The target is a Cupin 2 conserved barrel domain protein from Pseudomonadota.

Target sequence: MALPHVAPGEITRLEPLGERLTDTVSTALFKAAQLEVVRLVLPRGHTMREHRVQCEITLQCMEGALDLTVDGRTQRMQAGDLVYLAAGQPHALAAVQDTSLLLTICLLPAA

Starting nanobody, numbered sequentially along the chain: QVQLQESGGGLVQPGGSLRLSCAASGTDKPLLIMGWYRQAPGKERELVASISSQGWIEYAESVEGRFTISRDNVKNTLYLQMNSLKPEDTAMYYCRDHDTDSWGQGTQVTVSS

All structures described here, and all gains, losses and neutral effects, are computed estimates, not measurements.

## Trial 1: position 99

What does Asp99Arg, in the nanobody's CDR3, do to the starting design?

Result: The charge reversal is predicted to be deleterious. Neither design has a reliable placement on the target, so contacts cannot explain the loss. Asp99 stays.

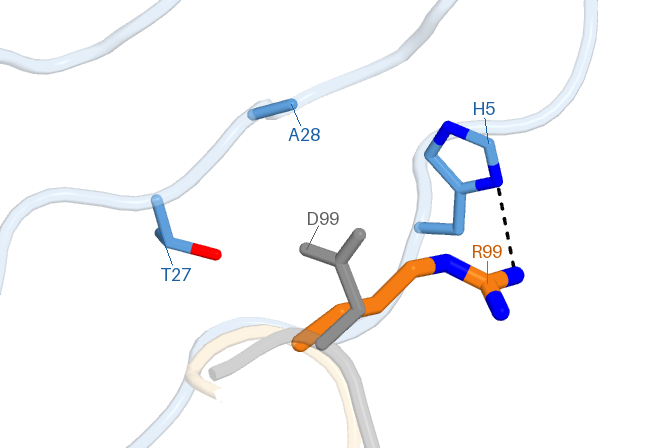
Asp99Arg beside target His5, Thr27 and Ala28, with the old side chain gray, the new one orange and the target's residues blue. Each close-up shows one of several predicted models, with close polar atoms joined by dashes; the text counts only contacts that most of the models share.

## Trial 2: position 55

How does Gly55Gln, in CDR2, compare with the start?

Result: It is predicted to be neutral. Adding a polar side chain leaves the binding arrangement just as uncertain, and Gly55 is retained.

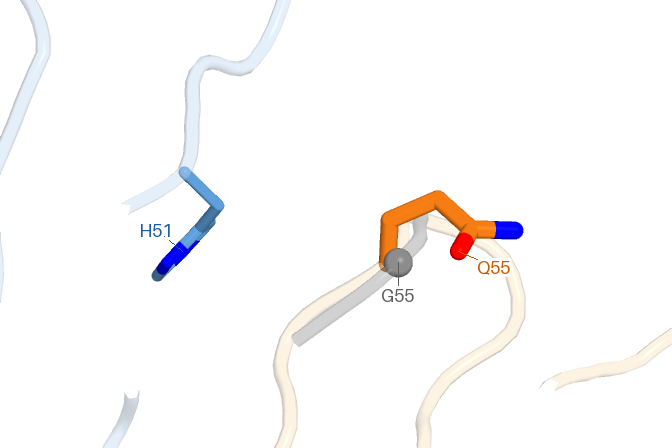
Gly55Gln near target His51.

## Trial 3: position 59

What follows from Tyr59Glu in CDR2?

Result: The modelled interaction gets stronger. The nanobody now has a credible pose, in which Glu59 makes a backbone-to-backbone hydrogen bond with target Thr47 and a salt bridge with target Arg49. A flexible polar side chain seems to suit this arginine. This becomes the best design so far.

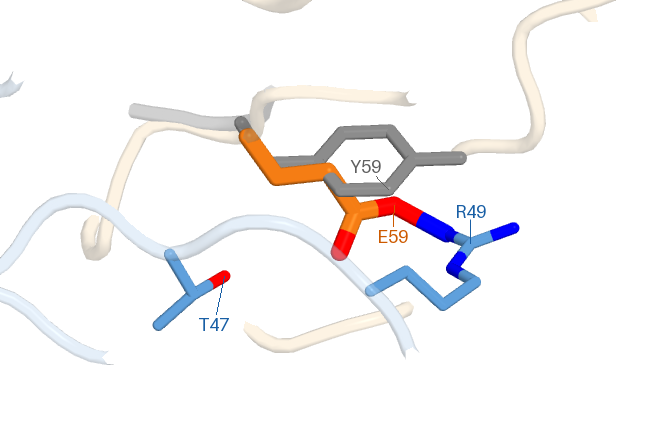
Tyr59Glu with target Thr47 and Arg49.

## Trial 4: position 99

With Glu59 in place, what is the effect of Asp99Val?

Result: A large predicted loss. Asp99 only grazes target Ala2, Leu3, His5, Thr27 and Ala28, yet with valine the pose becomes unreliable. Since arginine also fared poorly, the small acidic side chain may matter in a way these contacts do not reveal. It stays.

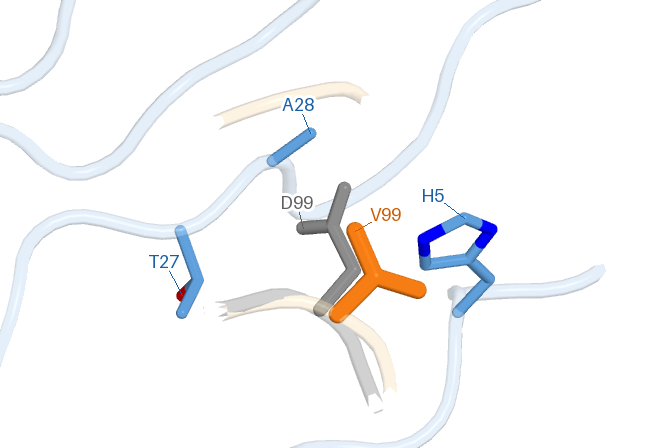
Asp99Val laid onto the earlier design's pose, with target His5, Thr27 and Ala28.

## Trial 5: position 101

Does Asp101Asn, in CDR3, change the prediction?

Result: The modelled interaction is about as strong as before. Asp101 brushes target Ala2, whereas Asn101 rests against target Met1, and nanobody Leu32 picks up target His5. These added contacts bring no clear benefit, and Asp101 remains.

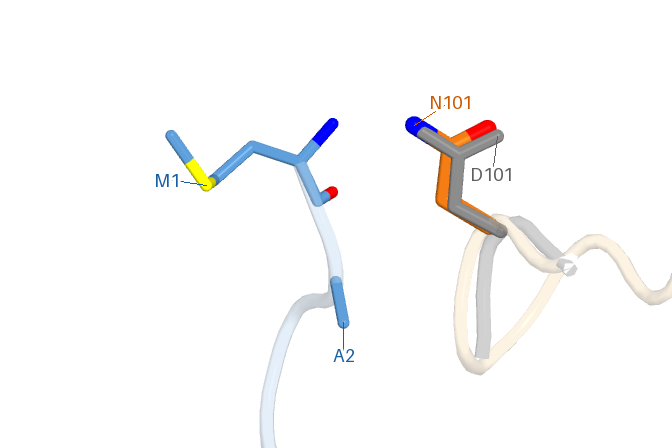
Asp101Asn beside target Met1 and Ala2.

## Trial 6: position 33

What happens with Ile33Leu in CDR1?

Result: It is predicted to impair binding severely. Ile33 lies against target Ser26 and Thr27, while the leucine variant has no dependable pose. The two side chains are isomers, so the position is probably sensitive to shape. Leucine is rejected.

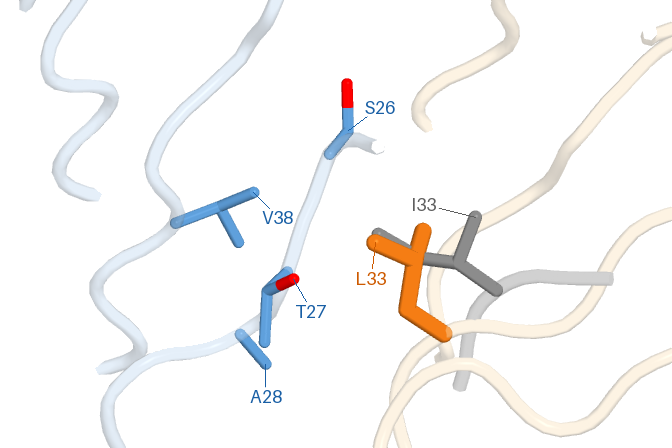
Ile33Leu with target Ser26, Thr27, Ala28 and Val38.

## Trial 7: position 101

How does Asp101Ser fare?

Result: The predicted effect is neutral. Ser101 gives up the faint contact with target Ala2 and holds no other, while nanobody Asp99 gains a backbone hydrogen bond with target Leu3. As with asparagine, the charge appears dispensable. The best design so far is unchanged.

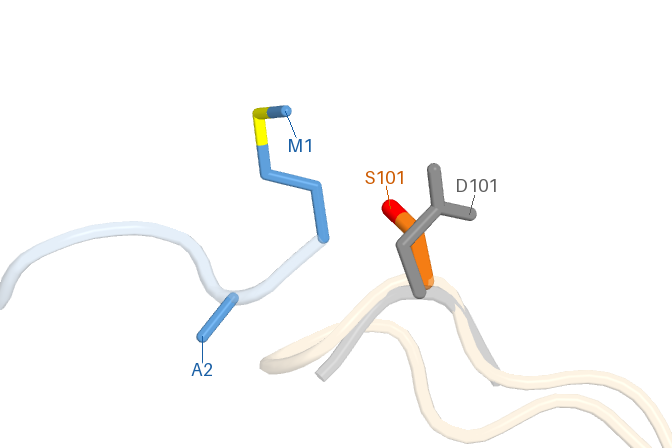
Asp101Ser near target Met1 and Ala2.

## Trial 8: position 58

What does Glu58Ile do in CDR2?

Result: It is predicted to be beneficial. Glu58 sits against target Leu42 and Met48 and hydrogen-bonds to target His46. Isoleucine keeps the packing without the bond, and probably gains by removing a charge from between hydrophobic neighbours. Nanobody Trp56 trades target Ile57 for target Val38, and nanobody Gly55 loses a backbone hydrogen bond to target His51. Ile58 is carried forward.

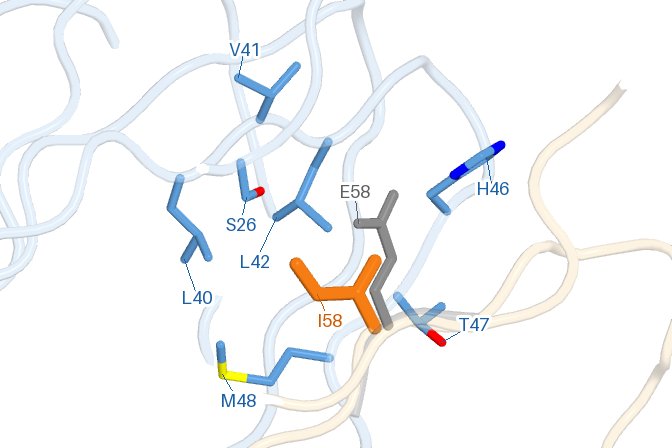
Glu58Ile with surrounding target residues, including Leu42, His46 and Met48.

## Trial 9: position 98

What comes of His98Val in CDR3?

Result: The modelled interaction gets much weaker. His98 touches target Val25 and hydrogen-bonds to the backbone of target Ser26. Valine touches target Val25 and Thr27, but its side chain cannot form that bond. Nanobody Ile33 also loses target Ser26, and nanobody Leu47 loses target His46. A new backbone bond between nanobody Asp99 and target Leu3 does not compensate, so His98 stays.

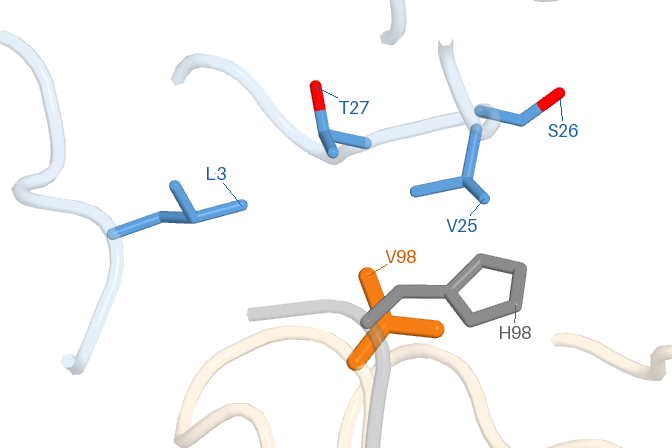
His98Val with target Leu3, Val25, Ser26 and Thr27.

## Trial 10: position 59

With Ile58 present, what does the reversion Glu59Tyr do?

Result: A predicted loss. Tyrosine preserves the backbone bond with target Thr47 but replaces the salt bridge to target Arg49 with packing. Nanobody Glu64 takes over the salt bridge, so the trouble may be the bulky ring more than the missing charge. Glu59 is kept.

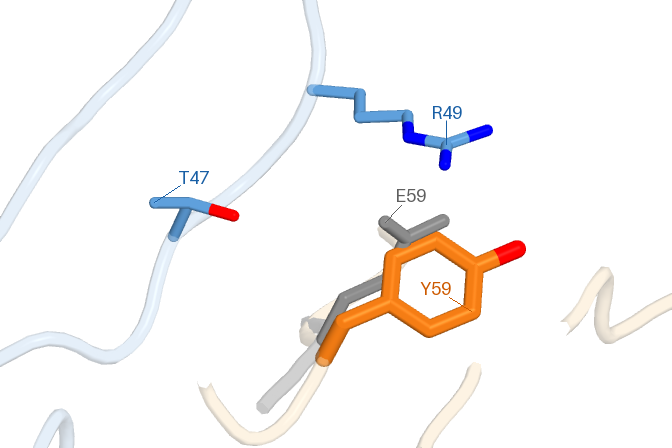
Glu59Tyr beside target Thr47 and Arg49.

## Trial 11: position 33

What is the effect of Ile33Asn?

Result: It is predicted to improve binding. Isoleucine presses against target Ser26 and Thr27, whereas asparagine only skims Ser26, and the pose shifts. Nanobody Leu47 and Glu61 gain backbone hydrogen bonds to target His46 and Gly45, respectively, and nanobody Ile58 meets target His46. Meanwhile nanobody Leu32 leaves target Lys31, and nanobody Trp56 leaves target Val38 and Leu40.

A small polar residue may let the nanobody settle better along target residues 45 to 47. Asn33 joins the best design so far.

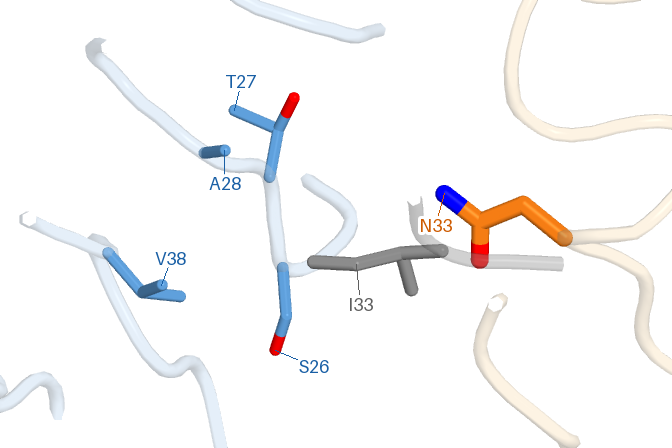
Ile33Asn with target Ser26, Thr27, Ala28 and Val38.

## Trial 12: position 56

How does Trp56Phe, in CDR2, compare?

Result: A predicted gain. Phenylalanine keeps tryptophan's contacts with target Met48, His51, Leu103 and Ile105 and adds target Val53. Nanobody Glu59 and Glu64 also come to rest on target Arg49. The smaller ring probably fits this largely hydrophobic patch more snugly, and Phe56 is adopted.

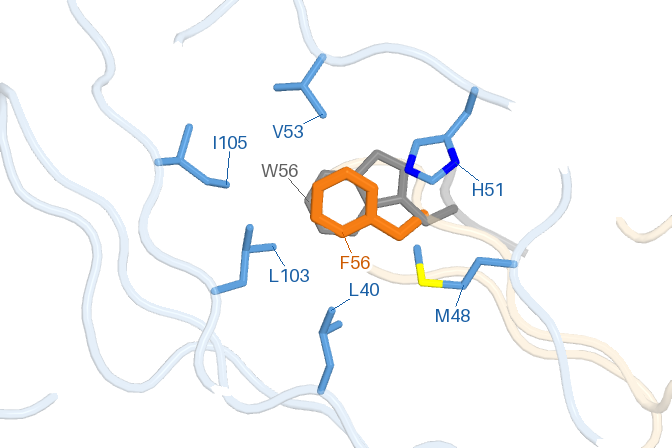
Trp56Phe among target Leu40, Met48, His51, Val53, Leu103 and Ile105.

## Trial 13: position 57

What does Ile57Ala do in the nanobody's CDR2?

Result: It is predicted to be strongly deleterious. Both residues make only glancing contact with target Thr47, Met48 and Arg49, so the cause is probably indirect. Nanobody Leu47 loses its bond and packing with target His46, and nanobody Gln54 loses its hydrogen bond to target Glu36, although nanobody Leu32, Asn33 and Phe56 gain packing. The isoleucine may brace CDR2, and it stays.

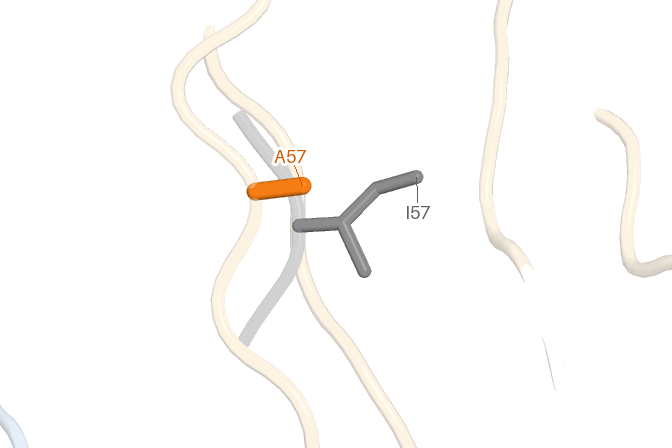
Ile57Ala, with no target residue close enough to be drawn.

## Trial 14: position 33

What follows from Asn33Arg?

Result: Predicted binding falls sharply. Asparagine's light touch on target Ser26 gives way to a complex with no trustworthy pose. A long, charged side chain may be hard to accommodate at this shape-sensitive position. Asn33 remains.

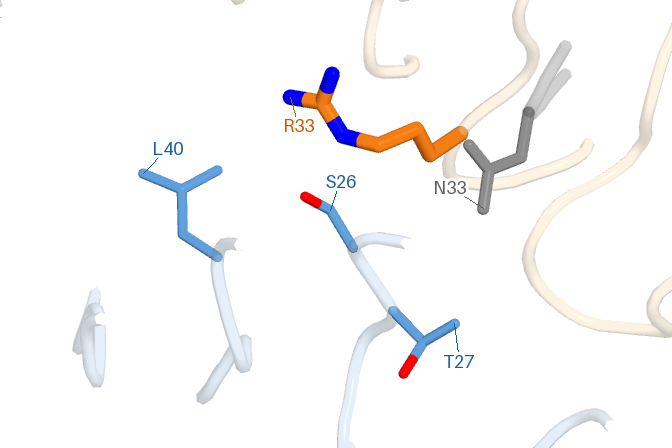
Asn33Arg near target Ser26, Thr27 and Leu40.

## Trial 15: position 98

How does His98Asn fare?

Result: The predicted loss is large. In the current pose histidine simply lies against target Val25, and so does asparagine, so the contacts leave the drop unexplained. Both a hydrophobic and a polar replacement have now fared badly, suggesting that the ring itself matters. His98 is retained.

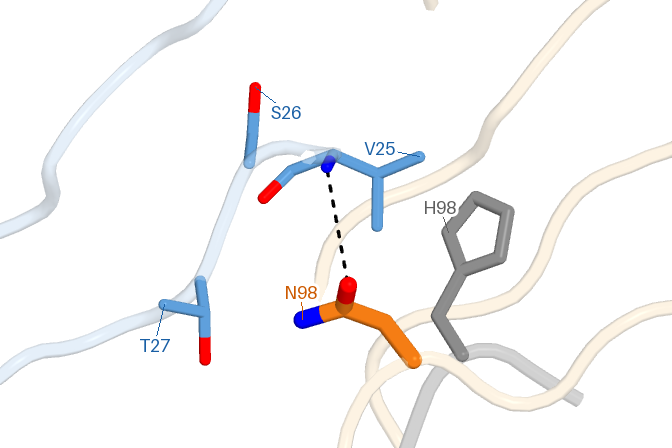
His98Asn with target Val25, Ser26 and Thr27.

## Trial 16: position 59

What happens when Glu59Gln removes the charge?

Result: The modelled interaction hardly changes. Glutamine keeps the backbone bond with target Thr47 but loses both the salt bridge and the packing with target Arg49, which nanobody Glu64 also leaves. The salt bridge therefore looks optional, and glutamate's advantage over tyrosine may lie in its slender, polar shape. Glu59 stays.

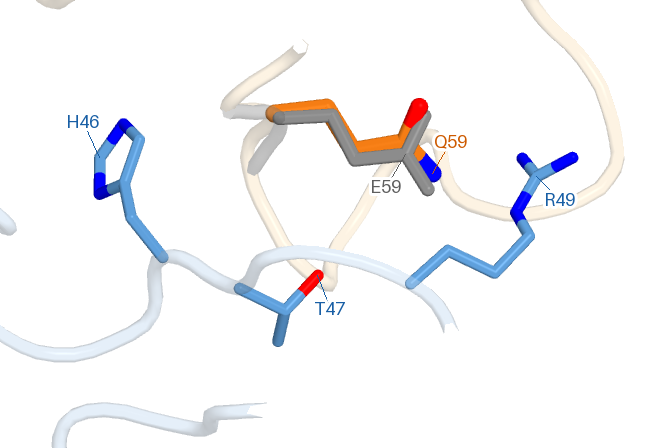
Glu59Gln with target His46, Thr47 and Arg49.

## Trial 17: position 33

With Phe56 present, what does the reversion Asn33Ile do?

Result: The modelled interaction gets weaker. Isoleucine again lies against target Ser26 and Thr27, and nanobody Leu32 and Phe56 gain packing. However, the backbone bonds from nanobody Leu47 and Glu61 to target His46 and Gly45 disappear, and nanobody Ile58 leaves target Met48. This supports the idea that close packing at position 33 costs better contacts elsewhere. Asn33 is kept.

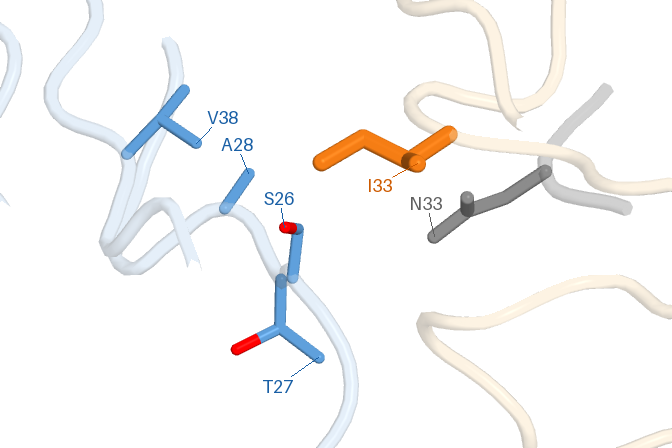
Asn33Ile beside target Ser26, Thr27, Ala28 and Val38.

## Trial 18: position 54

What is the effect of Gln54Trp in CDR2?

Result: It is predicted to impair binding. Gln54 rests against target Glu36 and hydrogen-bonds to it. Tryptophan keeps a bond there and packs instead against target Ser26 and Val38. Nanobody Phe56, however, loses target Ile105, and nanobody Glu59 and Glu64 lose their packing on target Arg49. The large ring may push its neighbours out of place, and Gln54 stays.

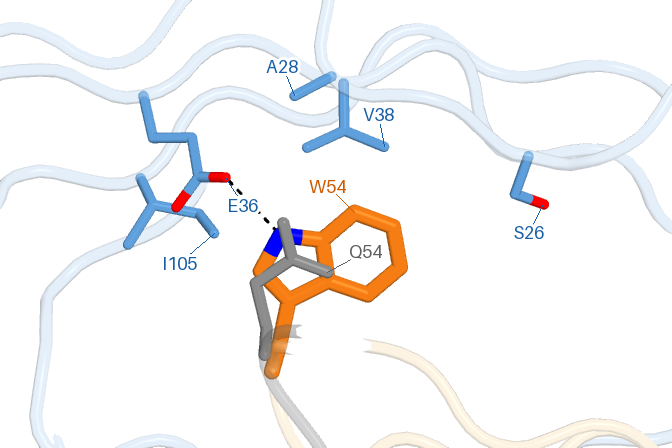
Gln54Trp with target Ser26, Ala28, Glu36, Val38 and Ile105.

## What the predictions favor

The overall best design comes from trial 12 and carries Ile33Asn + Trp56Phe + Glu58Ile + Tyr59Glu. It is predicted to bind far better than the start, with a confidently modelled interface.

Final sequence: QVQLQESGGGLVQPGGSLRLSCAASGTDKPLLNMGWYRQAPGKERELVASISSQGFIIEAESVEGRFTISRDNVKNTLYLQMNSLKPEDTAMYYCRDHDTDSWGQGTQVTVSS

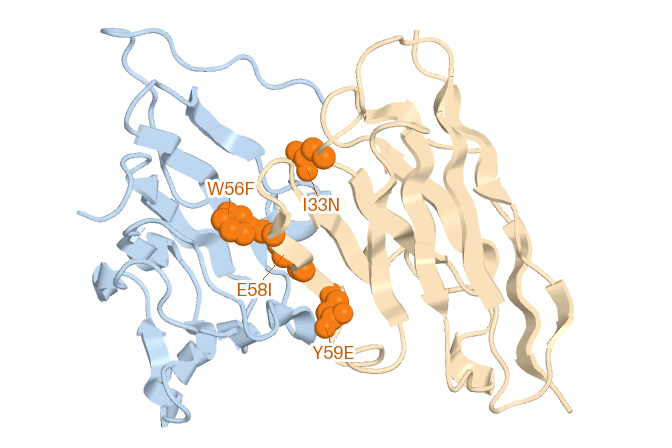
The whole final complex, with the target pale blue, the nanobody pale orange and the side chains that differ from the start as orange spheres.

CDR2 and the nearby framework carry most of the interface. The predictions favor phenylalanine at nanobody position 56, against target Met48, His51, Val53, Leu103 and Ile105, and hydrophobic isoleucine at 58, against target Leu42, His46 and Met48. Position 59 suits a slender polar residue, glutamate or glutamine, whose backbone pairs with target Thr47. Nanobody Gln54 supplies a hydrogen bond to target Glu36.

In the framework, nanobody Leu47 and Ala60 meet target His46, nanobody Glu61 meets target Gly45 and Thr47, and nanobody Glu64 meets target Arg49, though none of these was varied. Small, polar asparagine at position 33 appears to let the backbone bonds in this region form. Nanobody Ile57, His98 and Asp99 are best preserved despite their modest contacts, while position 101 tolerates asparagine or serine.

The predictions argue against large rings at 54 and 59, glutamate at 58, shortening 57 to alanine, and isoleucine, leucine or arginine at 33. They also argue against adding contacts for their own sake, since extra packing near target Ser26 and Thr27 repeatedly comes with losses along the target's stretch from Gly45 to Arg49.